# Minibinder edits against holo-[acyl-carrier-protein] synthase

The target is holo-[acyl-carrier-protein] synthase from Pelagibacter ubique.

Target sequence: MKILGIGVDIVENIRIHKSLKNVNFIKRVFSSSEILLAKKITNKKSFYSKRFAAKEAFSKAIGTGFRENLNFKDITVINDKLGKPSFVVTDKIKKIVKKRFKISSFNFFLSISDEKKYSVAYVILQKK

Starting binder: MSEPEKFLAEVIALYKKIHGEPPSDELLEKLEKGKKAAKNSLEAAQNLANVLAADVMAQVGKLGDEGAKAFEEQRRKGQEQ

Predicted structure:
């Protein structure tokens, strides 16, 4: 088992909250499934800020940033029944990781911490 | 060295690269505790991610707005190639 990367992002929530006024920002940054899920969420601003931080930390953990055909909406964050967040590992994500690290078997680990002013995401990319 | 020990050592090395300094003694203790509490390597990795996220939030929460921006910028630079 080997750690291939880690990524951290710190987001000032009000910056994201201001950007959420723009529907084009929402459509560009968040996947369709995330937007649908947000309709069921009381604190939509926090929901989106946490996901923005998670996507930033994800790109940093891979080490590509949002280059090499990786876009924000290619990254989807989901929650289990207990609210634990994780990433959806799509075929596109698998291809990017394989190209970058020459591996086909890996895990992402995600943790999100949030407060009134900030959202923090930490991501670990591990080779199986 | 055991797999959990190698795993933590790799996290500590990457932490130093990203944050510009090694984990504090307090953070290191929390990381060790999270590793030891885990039933398997997957749980250990998740525990370490949780400890790291909480620690970053605790640090940024102690800073004023200017300090928090500087803290964020330093981590951003530490993650650039």
């Amino acid at each position: 088992m080997k750690i291939l990367g880690i990524g951290v992002d710190i987001v000032e929530n009000i910056r994201i909250h201001k950007s959420l006024k723009n529907v084009n920002f929402i459509k560009r940054v968040f996947s369709s499934s995330e937007i649908l899920l947000a309709k069921k969420i009381t604190n939509k601003k926090s929901f989106y800020s946490k996901r923005f931080a998670a996507k930033e930390a994800f790109s940093k953990a891979i080490g590509t940033g949002f280059r090499e055909n990786l876009n924000f909406k290619d990254i989807t964050v989901i929650n289990d029944k207990l609210g634990k967040p994780s990433f959806v590992v799509t075929d596109k994500i698998k291809k990017i990781v394989k190209k970058r690290f020459k591996i086909s078997s890996f895990n992402f680990f995600l943790s999100i911490s949030d407060e009134k002013k900030y959202s923090v995401a930490y991501v670990i990319l591990q080779k199986k | 060295m055991s797999e959990p020990e190698k795993f933590l050592a790799e996290v500590i090395a990457l932490y130093k690269k990203i944050h510009g300094e090694p984990p504090s003694d307090e953070l290191l203790e929390k990381l060790e505790k999270g590793k030891k509490a885990a039933k398997n390597s997957l749980e250990a990795a998740q525990n370490l991610a949780n400890v790291l996220a909480a620690d970053v939030m605790a640090q940024v929460g102690k800073l004023g707005d200017e300090g928090a921006k500087a803290f964020e910028e330093q981590r951003r630079k530490g993650q650039e190639q």

All structures and outcomes here are computed by a prediction model, with nothing measured in the lab.

## Round 1

What do S41L, A49L and N50T do together in binder helix 3?

Prediction: They are probably deleterious, so the start remains the incumbent. Leu49 fits more closely against target Phe109, Tyr122 and Ile124, but Thr50 loses Asn50's hydrogen bond to target Ser111, and Leu41 only grazes target Met1. The losses may outweigh the added packing.

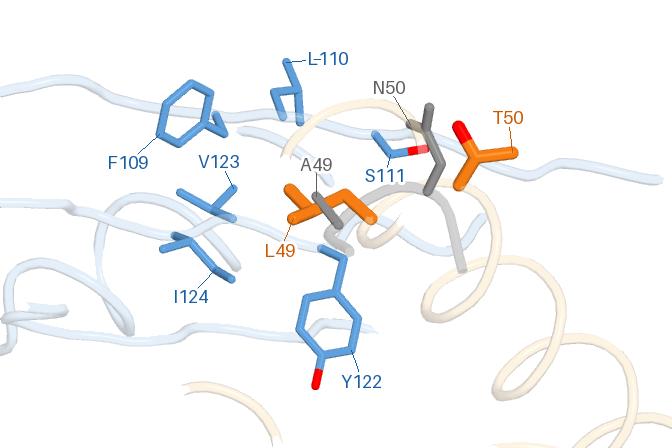
A49L and N50T near target Phe109, Ser111 and Tyr122, with old side chains gray, new ones orange and target residues blue. The close-ups each come from a single predicted structure, whose polar contacts are dashed; the text goes by what most predictions agree on, which may be fewer bonds.

## Round 2

How does Q46W, in helix 3, fare?

Prediction: It scores below the incumbent. Trp46 lies against target Lys84, Pro85 and Leu110 but gives up glutamine's hydrogen bond to the Leu110 backbone. Bulk seems a poor substitute here.

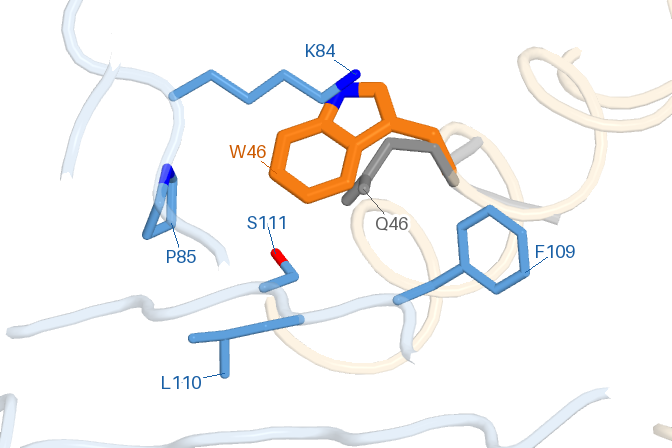
Q46W beside target Lys84, Pro85 and Leu110.

## Round 3

What follows from L42A in helix 3 with E72K in helix 4?

Prediction: The design is predicted to bind more tightly, and both edits carry forward. Ala42 still touches target Phe109. Glu72 sat near the like-charged target Asp9, whereas Lys72 hydrogen-bonds to the backbone of target Ile10. Relief of repulsion is plausible, though neither edit is tested alone.

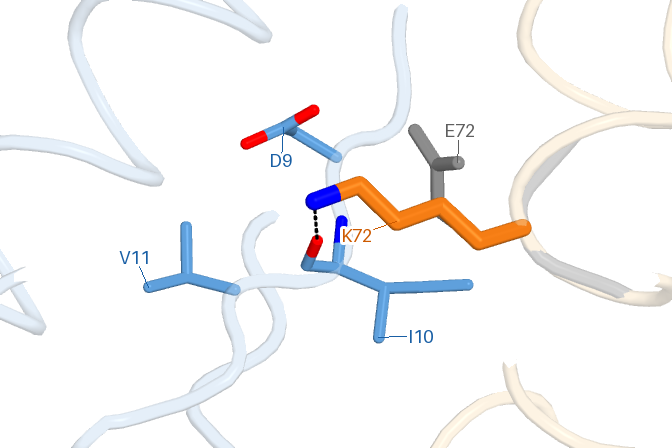
E72K beside target Asp9, Ile10 and Val11.

## Round 4

What is the effect of A53F in helix 3?

Prediction: It scores far below the incumbent. Ala53 rests on target Ser111, while the ring also reaches target Ile112, Ser113 and Val120. Binder Met57 loses target Ser113 and Asp114, which suggests crowding in a tight space.

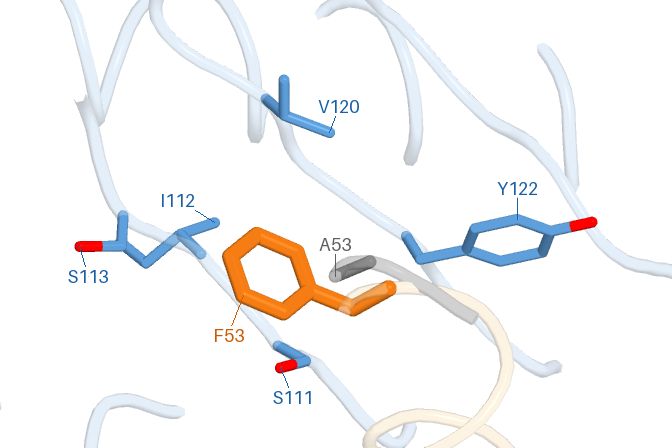
A53F among target Ser111, Ile112, Ser113 and Val120.

## Round 5

How do F7Y in helix 1 and Q46M and N50D in helix 3 combine?

Prediction: The set is computed to be neutral and is dropped. Tyr7 adds contact with target Lys2. Met46 loses the hydrogen bond to target Leu110, while Asp50 keeps the one to target Ser111 and forms a salt bridge with target Lys84. These changes may cancel.

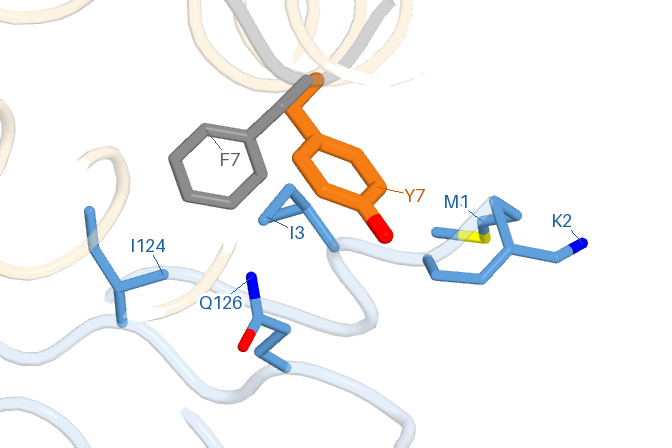
F7Y near target Met1, Lys2 and Ile3.

## Round 6

What does A49L do alone?

Prediction: It scores level with the incumbent, which stays. Ala49 meets target Ile124, and leucine extends to target Phe109, Leu110, Tyr122 and Val123. Binder Val11, Leu14 and Ala53 lose contacts, perhaps offsetting that gain.

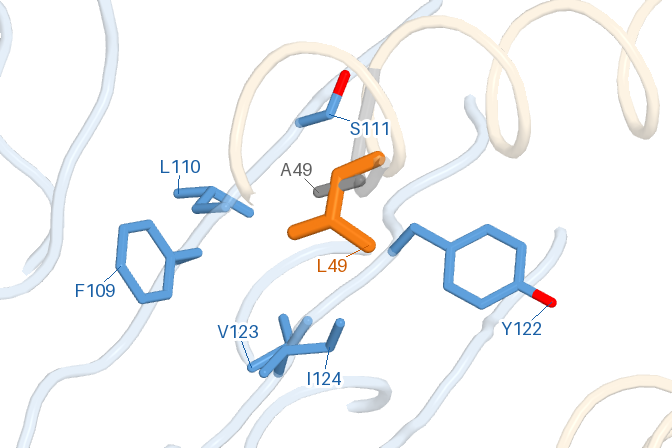
A49L among target Phe109, Leu110, Tyr122 and Ile124.

## Round 7

How does L14Y, in helix 1, compare?

Prediction: It is computed to be favorable and joins the incumbent. Tyr14 keeps leucine's contacts with target Ile3, Gly5 and Ile6 and adds a hydrogen bond to the backbone of target Leu4. Tyrosine probably suits this strand because it offers both a nonpolar ring and a polar tip.

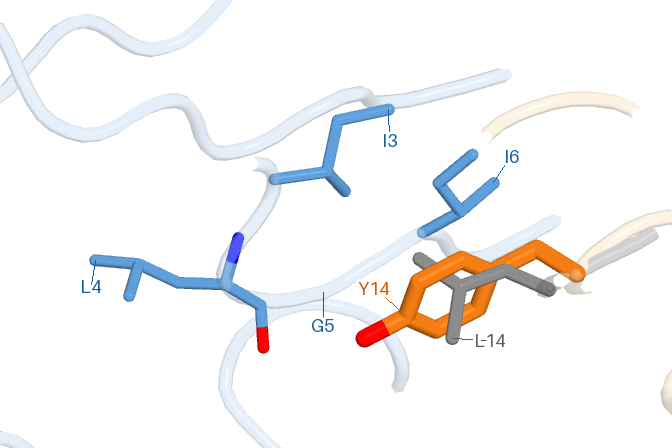
L14Y along target Ile3, Leu4, Gly5 and Ile6.

## Round 8

What happens with E10Q in helix 1 and R75L in helix 4?

Prediction: The pair is predicted to be neutral and is not kept. Gln10 retains glutamate's hydrogen bond to the target backbone at Ile3 and adds one at Met1. Leu75 touches target Val8, as arginine did, and also Ile10, while binder His19 and Lys72 lose some packing.

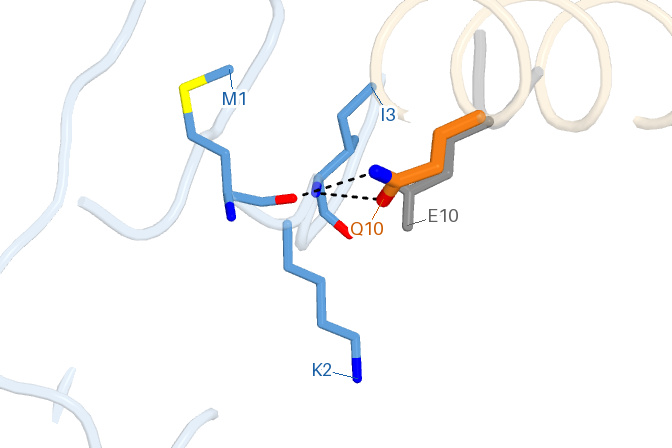
E10Q beside target Met1, Lys2 and Ile3.

## Round 9

And E10Q by itself?

Prediction: It scores about the same, leaving the incumbent in place. The hydrogen bond to target Met1 reappears. It may be worth little because chain ends tend to be mobile and exposed to water.

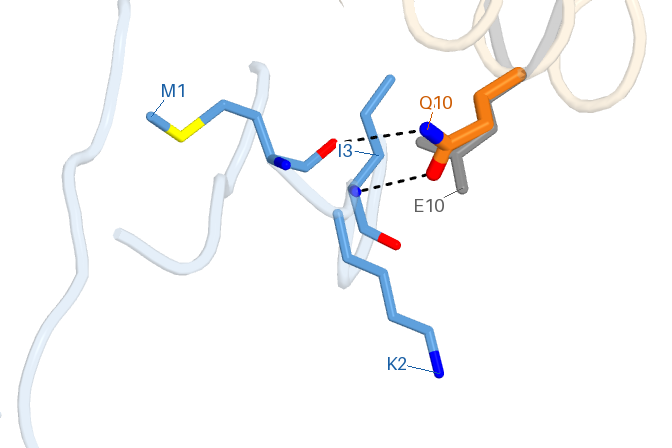
E10Q with target Met1 through Ile3.

## Round 10

What if E10Q is paired with G61I in helix 3?

Prediction: Modelled binding is essentially unchanged, and neither edit is kept. Gln10 bonds as before. Gly61 had no stable target partner, while Ile61 reaches target Glu115, a charged residue that may offer little to a hydrophobic side chain.

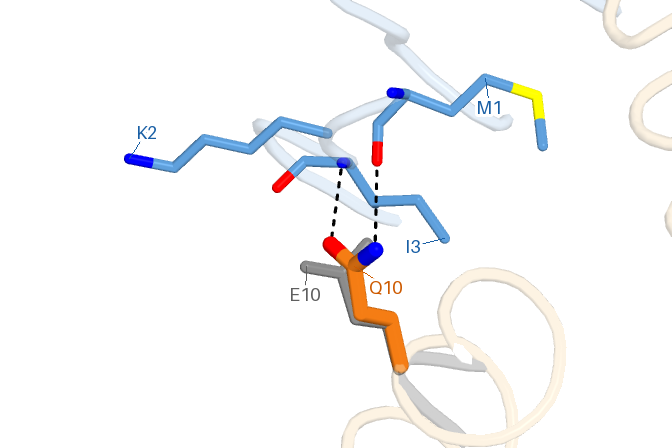
E10Q near target Met1, Lys2 and Ile3.

## Round 11

How do E10Q and G61I fare with D65P in helix 4?

Prediction: The trio is computed to be neutral, so the incumbent stands. Gln10 and Ile61 repeat their contacts. Pro65 gives up aspartate's salt bridge to target Lys117 and only brushes target Tyr118.

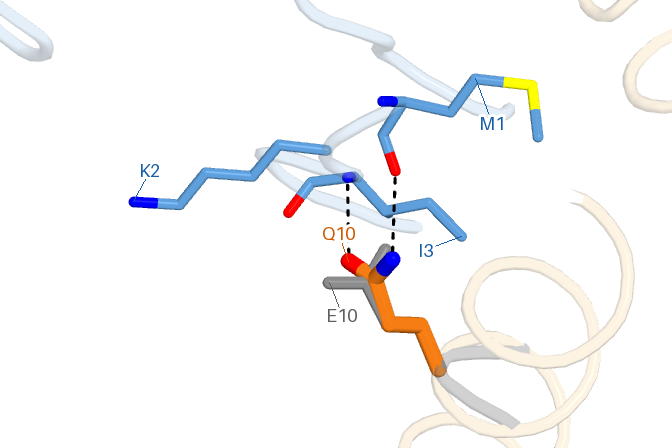
E10Q alongside target Met1, Lys2 and Ile3.

## Round 12

What does G61I do alone?

Prediction: It scores on a par with the incumbent and is set aside. Ile61 gains contact with target Glu115 and Tyr118, while binder His19 loses packing against target Tyr122. Touching more of the target here brings no evident benefit.

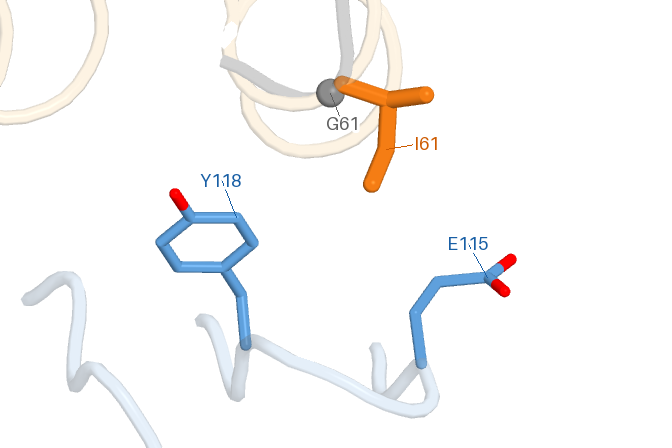
G61I beside target Glu115 and Tyr118.

## Round 13

What does D65P do alone?

Prediction: It is predicted to be neutral and is not adopted. The salt bridge to target Lys117 disappears, and Pro65 finds no lasting partner, so that charge pair appears dispensable.

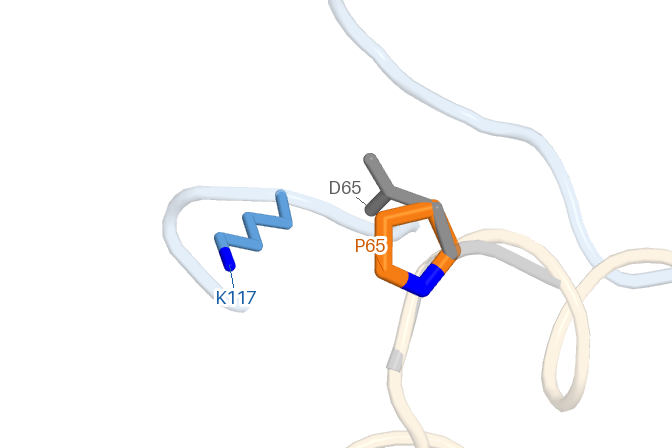
D65P with target Lys117.

## Round 14

What comes of H19F in helix 1 with L52W and M57Y in helix 3?

Prediction: The set is computed to be strongly unfavorable and is dropped. In the incumbent, His19 hydrogen-bonds to target Tyr122, Leu52 leans on the same residue, and Met57 nestles between target Ser113 and Val120. The variant cannot be placed reliably on the target, so its contacts give no explanation. Overcrowding is possible, but no single edit can be blamed.

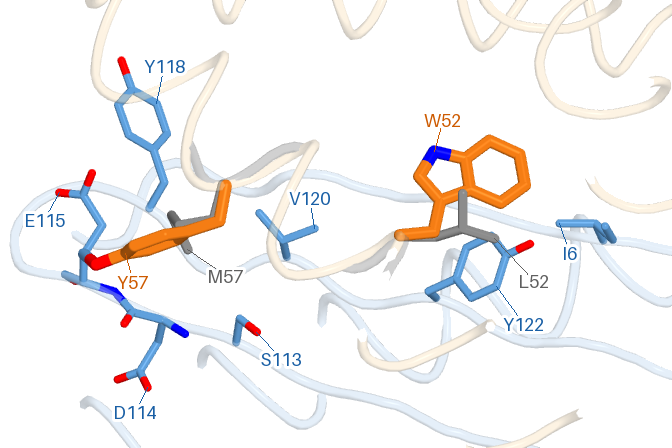
M57Y and L52W with target Ser113, Tyr118, Val120 and Tyr122.

## Round 15

How do E10Q and D65P fare with A44L in helix 3?

Prediction: The design scores slightly above the incumbent, and all three edits carry forward. Unlike alanine, Leu44 reaches target Met1, whose backbone also bonds to binder Gln10. Pro65 again lacks the salt bridge. Hydrophobic contact from Leu44 is a plausible contributor, since the other edits are individually neutral, but A44L is never isolated.

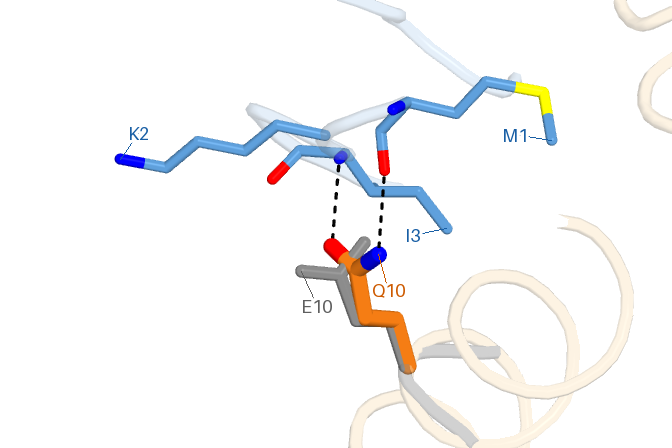
E10Q next to target Met1, Lys2 and Ile3.

## Round 16

What is the effect of M57L in helix 3?

Prediction: Binding is expected to be about equal, and Met57 stays. Leucine preserves contact with target Ser113, Asp114, Glu115, Tyr118 and Val120, missing only Ser119. A nonpolar side chain of similar size seems sufficient.

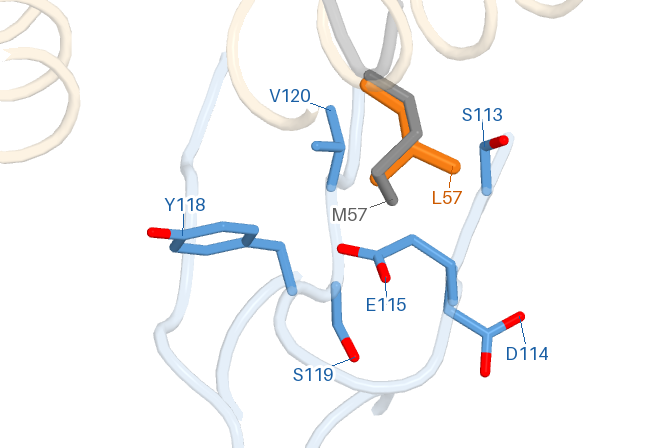
M57L among target Ser113, Glu115, Tyr118 and Val120.

## Round 17

What do Q10E and H19Y do in helix 1?

Prediction: The variant is predicted to bind more weakly and is dropped. Binder positions 3 and 10 lose their hydrogen bonds to target Met1, while Tyr19 still bonds to target Tyr122. Glutamate and glutamine scored alike earlier, so suspicion falls on the larger ring, though the contacts do not settle it.

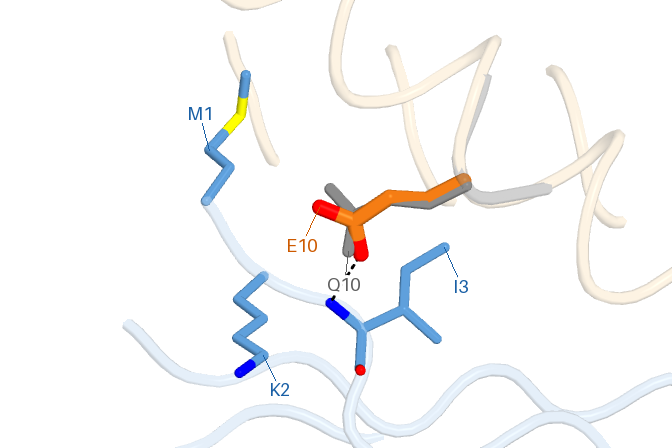
Q10E beside target Met1, Lys2 and Ile3.

## Round 18

How does Q10M in helix 1 combine with V60A in helix 3?

Prediction: The pair is predicted to be deleterious, and the incumbent stays. Met10 touches target Lys2 and Ile3 but lacks glutamine's hydrogen bonds. Ala60 keeps target Tyr118 and loses target Ile10, with which binder Val56 also loses contact. Either edit could be responsible.

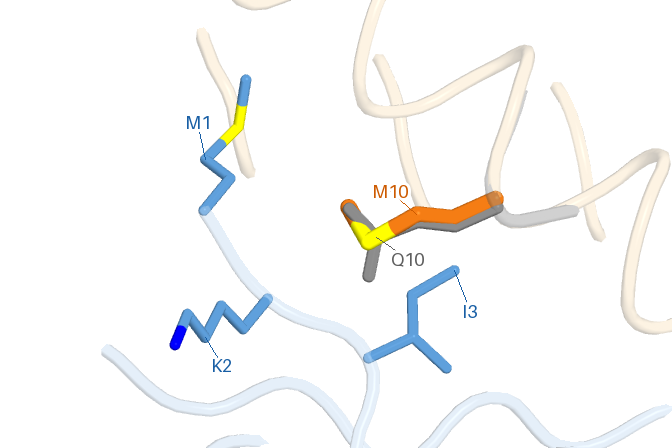
Q10M beside target Met1, Lys2 and Ile3.

## What the predictions favor

The best design, from round 15, carries E10Q, L14Y, L42A, A44L, D65P and E72K. It scores far above the start, and its interface is predicted with confidence.

Final binder: MSEPEKFLAQVIAYYKKIHGEPPSDELLEKLEKGKKAAKNSAELAQNLANVLAADVMAQVGKLGPEGAKAFKEQRRKGQEQ

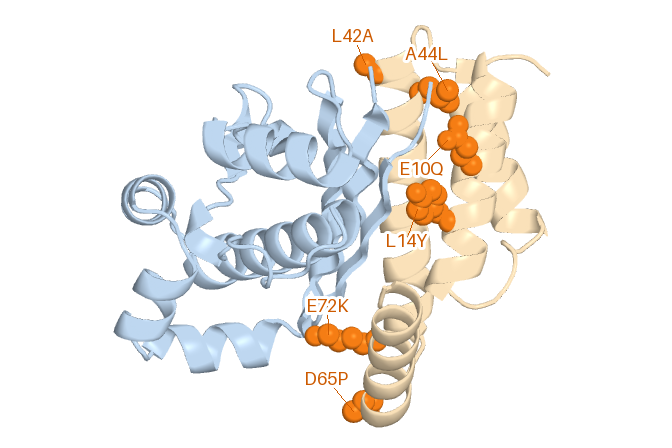
The final complex, with the target pale blue, the binder pale orange and side chains that differ from the start as orange spheres.

In binder helix 1, the predictions favor side chains that both cover the target's opening residues and hydrogen-bond to their backbone. Tyr14 is the clearest case, and position 10 accepts glutamine or glutamate.

Binder helix 3 lies across the target's strands. The favored pattern is a small residue at 53, hydrogen-bonding side chains at 46 and 50, methionine or leucine at 57, and nonpolar contacts from Leu44, Leu52, Val56 and Val60. In helix 4, lysine is preferred to glutamate at 72 near target Asp9, at least alongside Ala42.

The predictions argue against phenylalanine at binder position 53, tryptophan at 46, and combined aromatic replacements at 19, 52 and 57. Extra bulk at 49 or 61 and the salt bridge from 65 make little computed difference.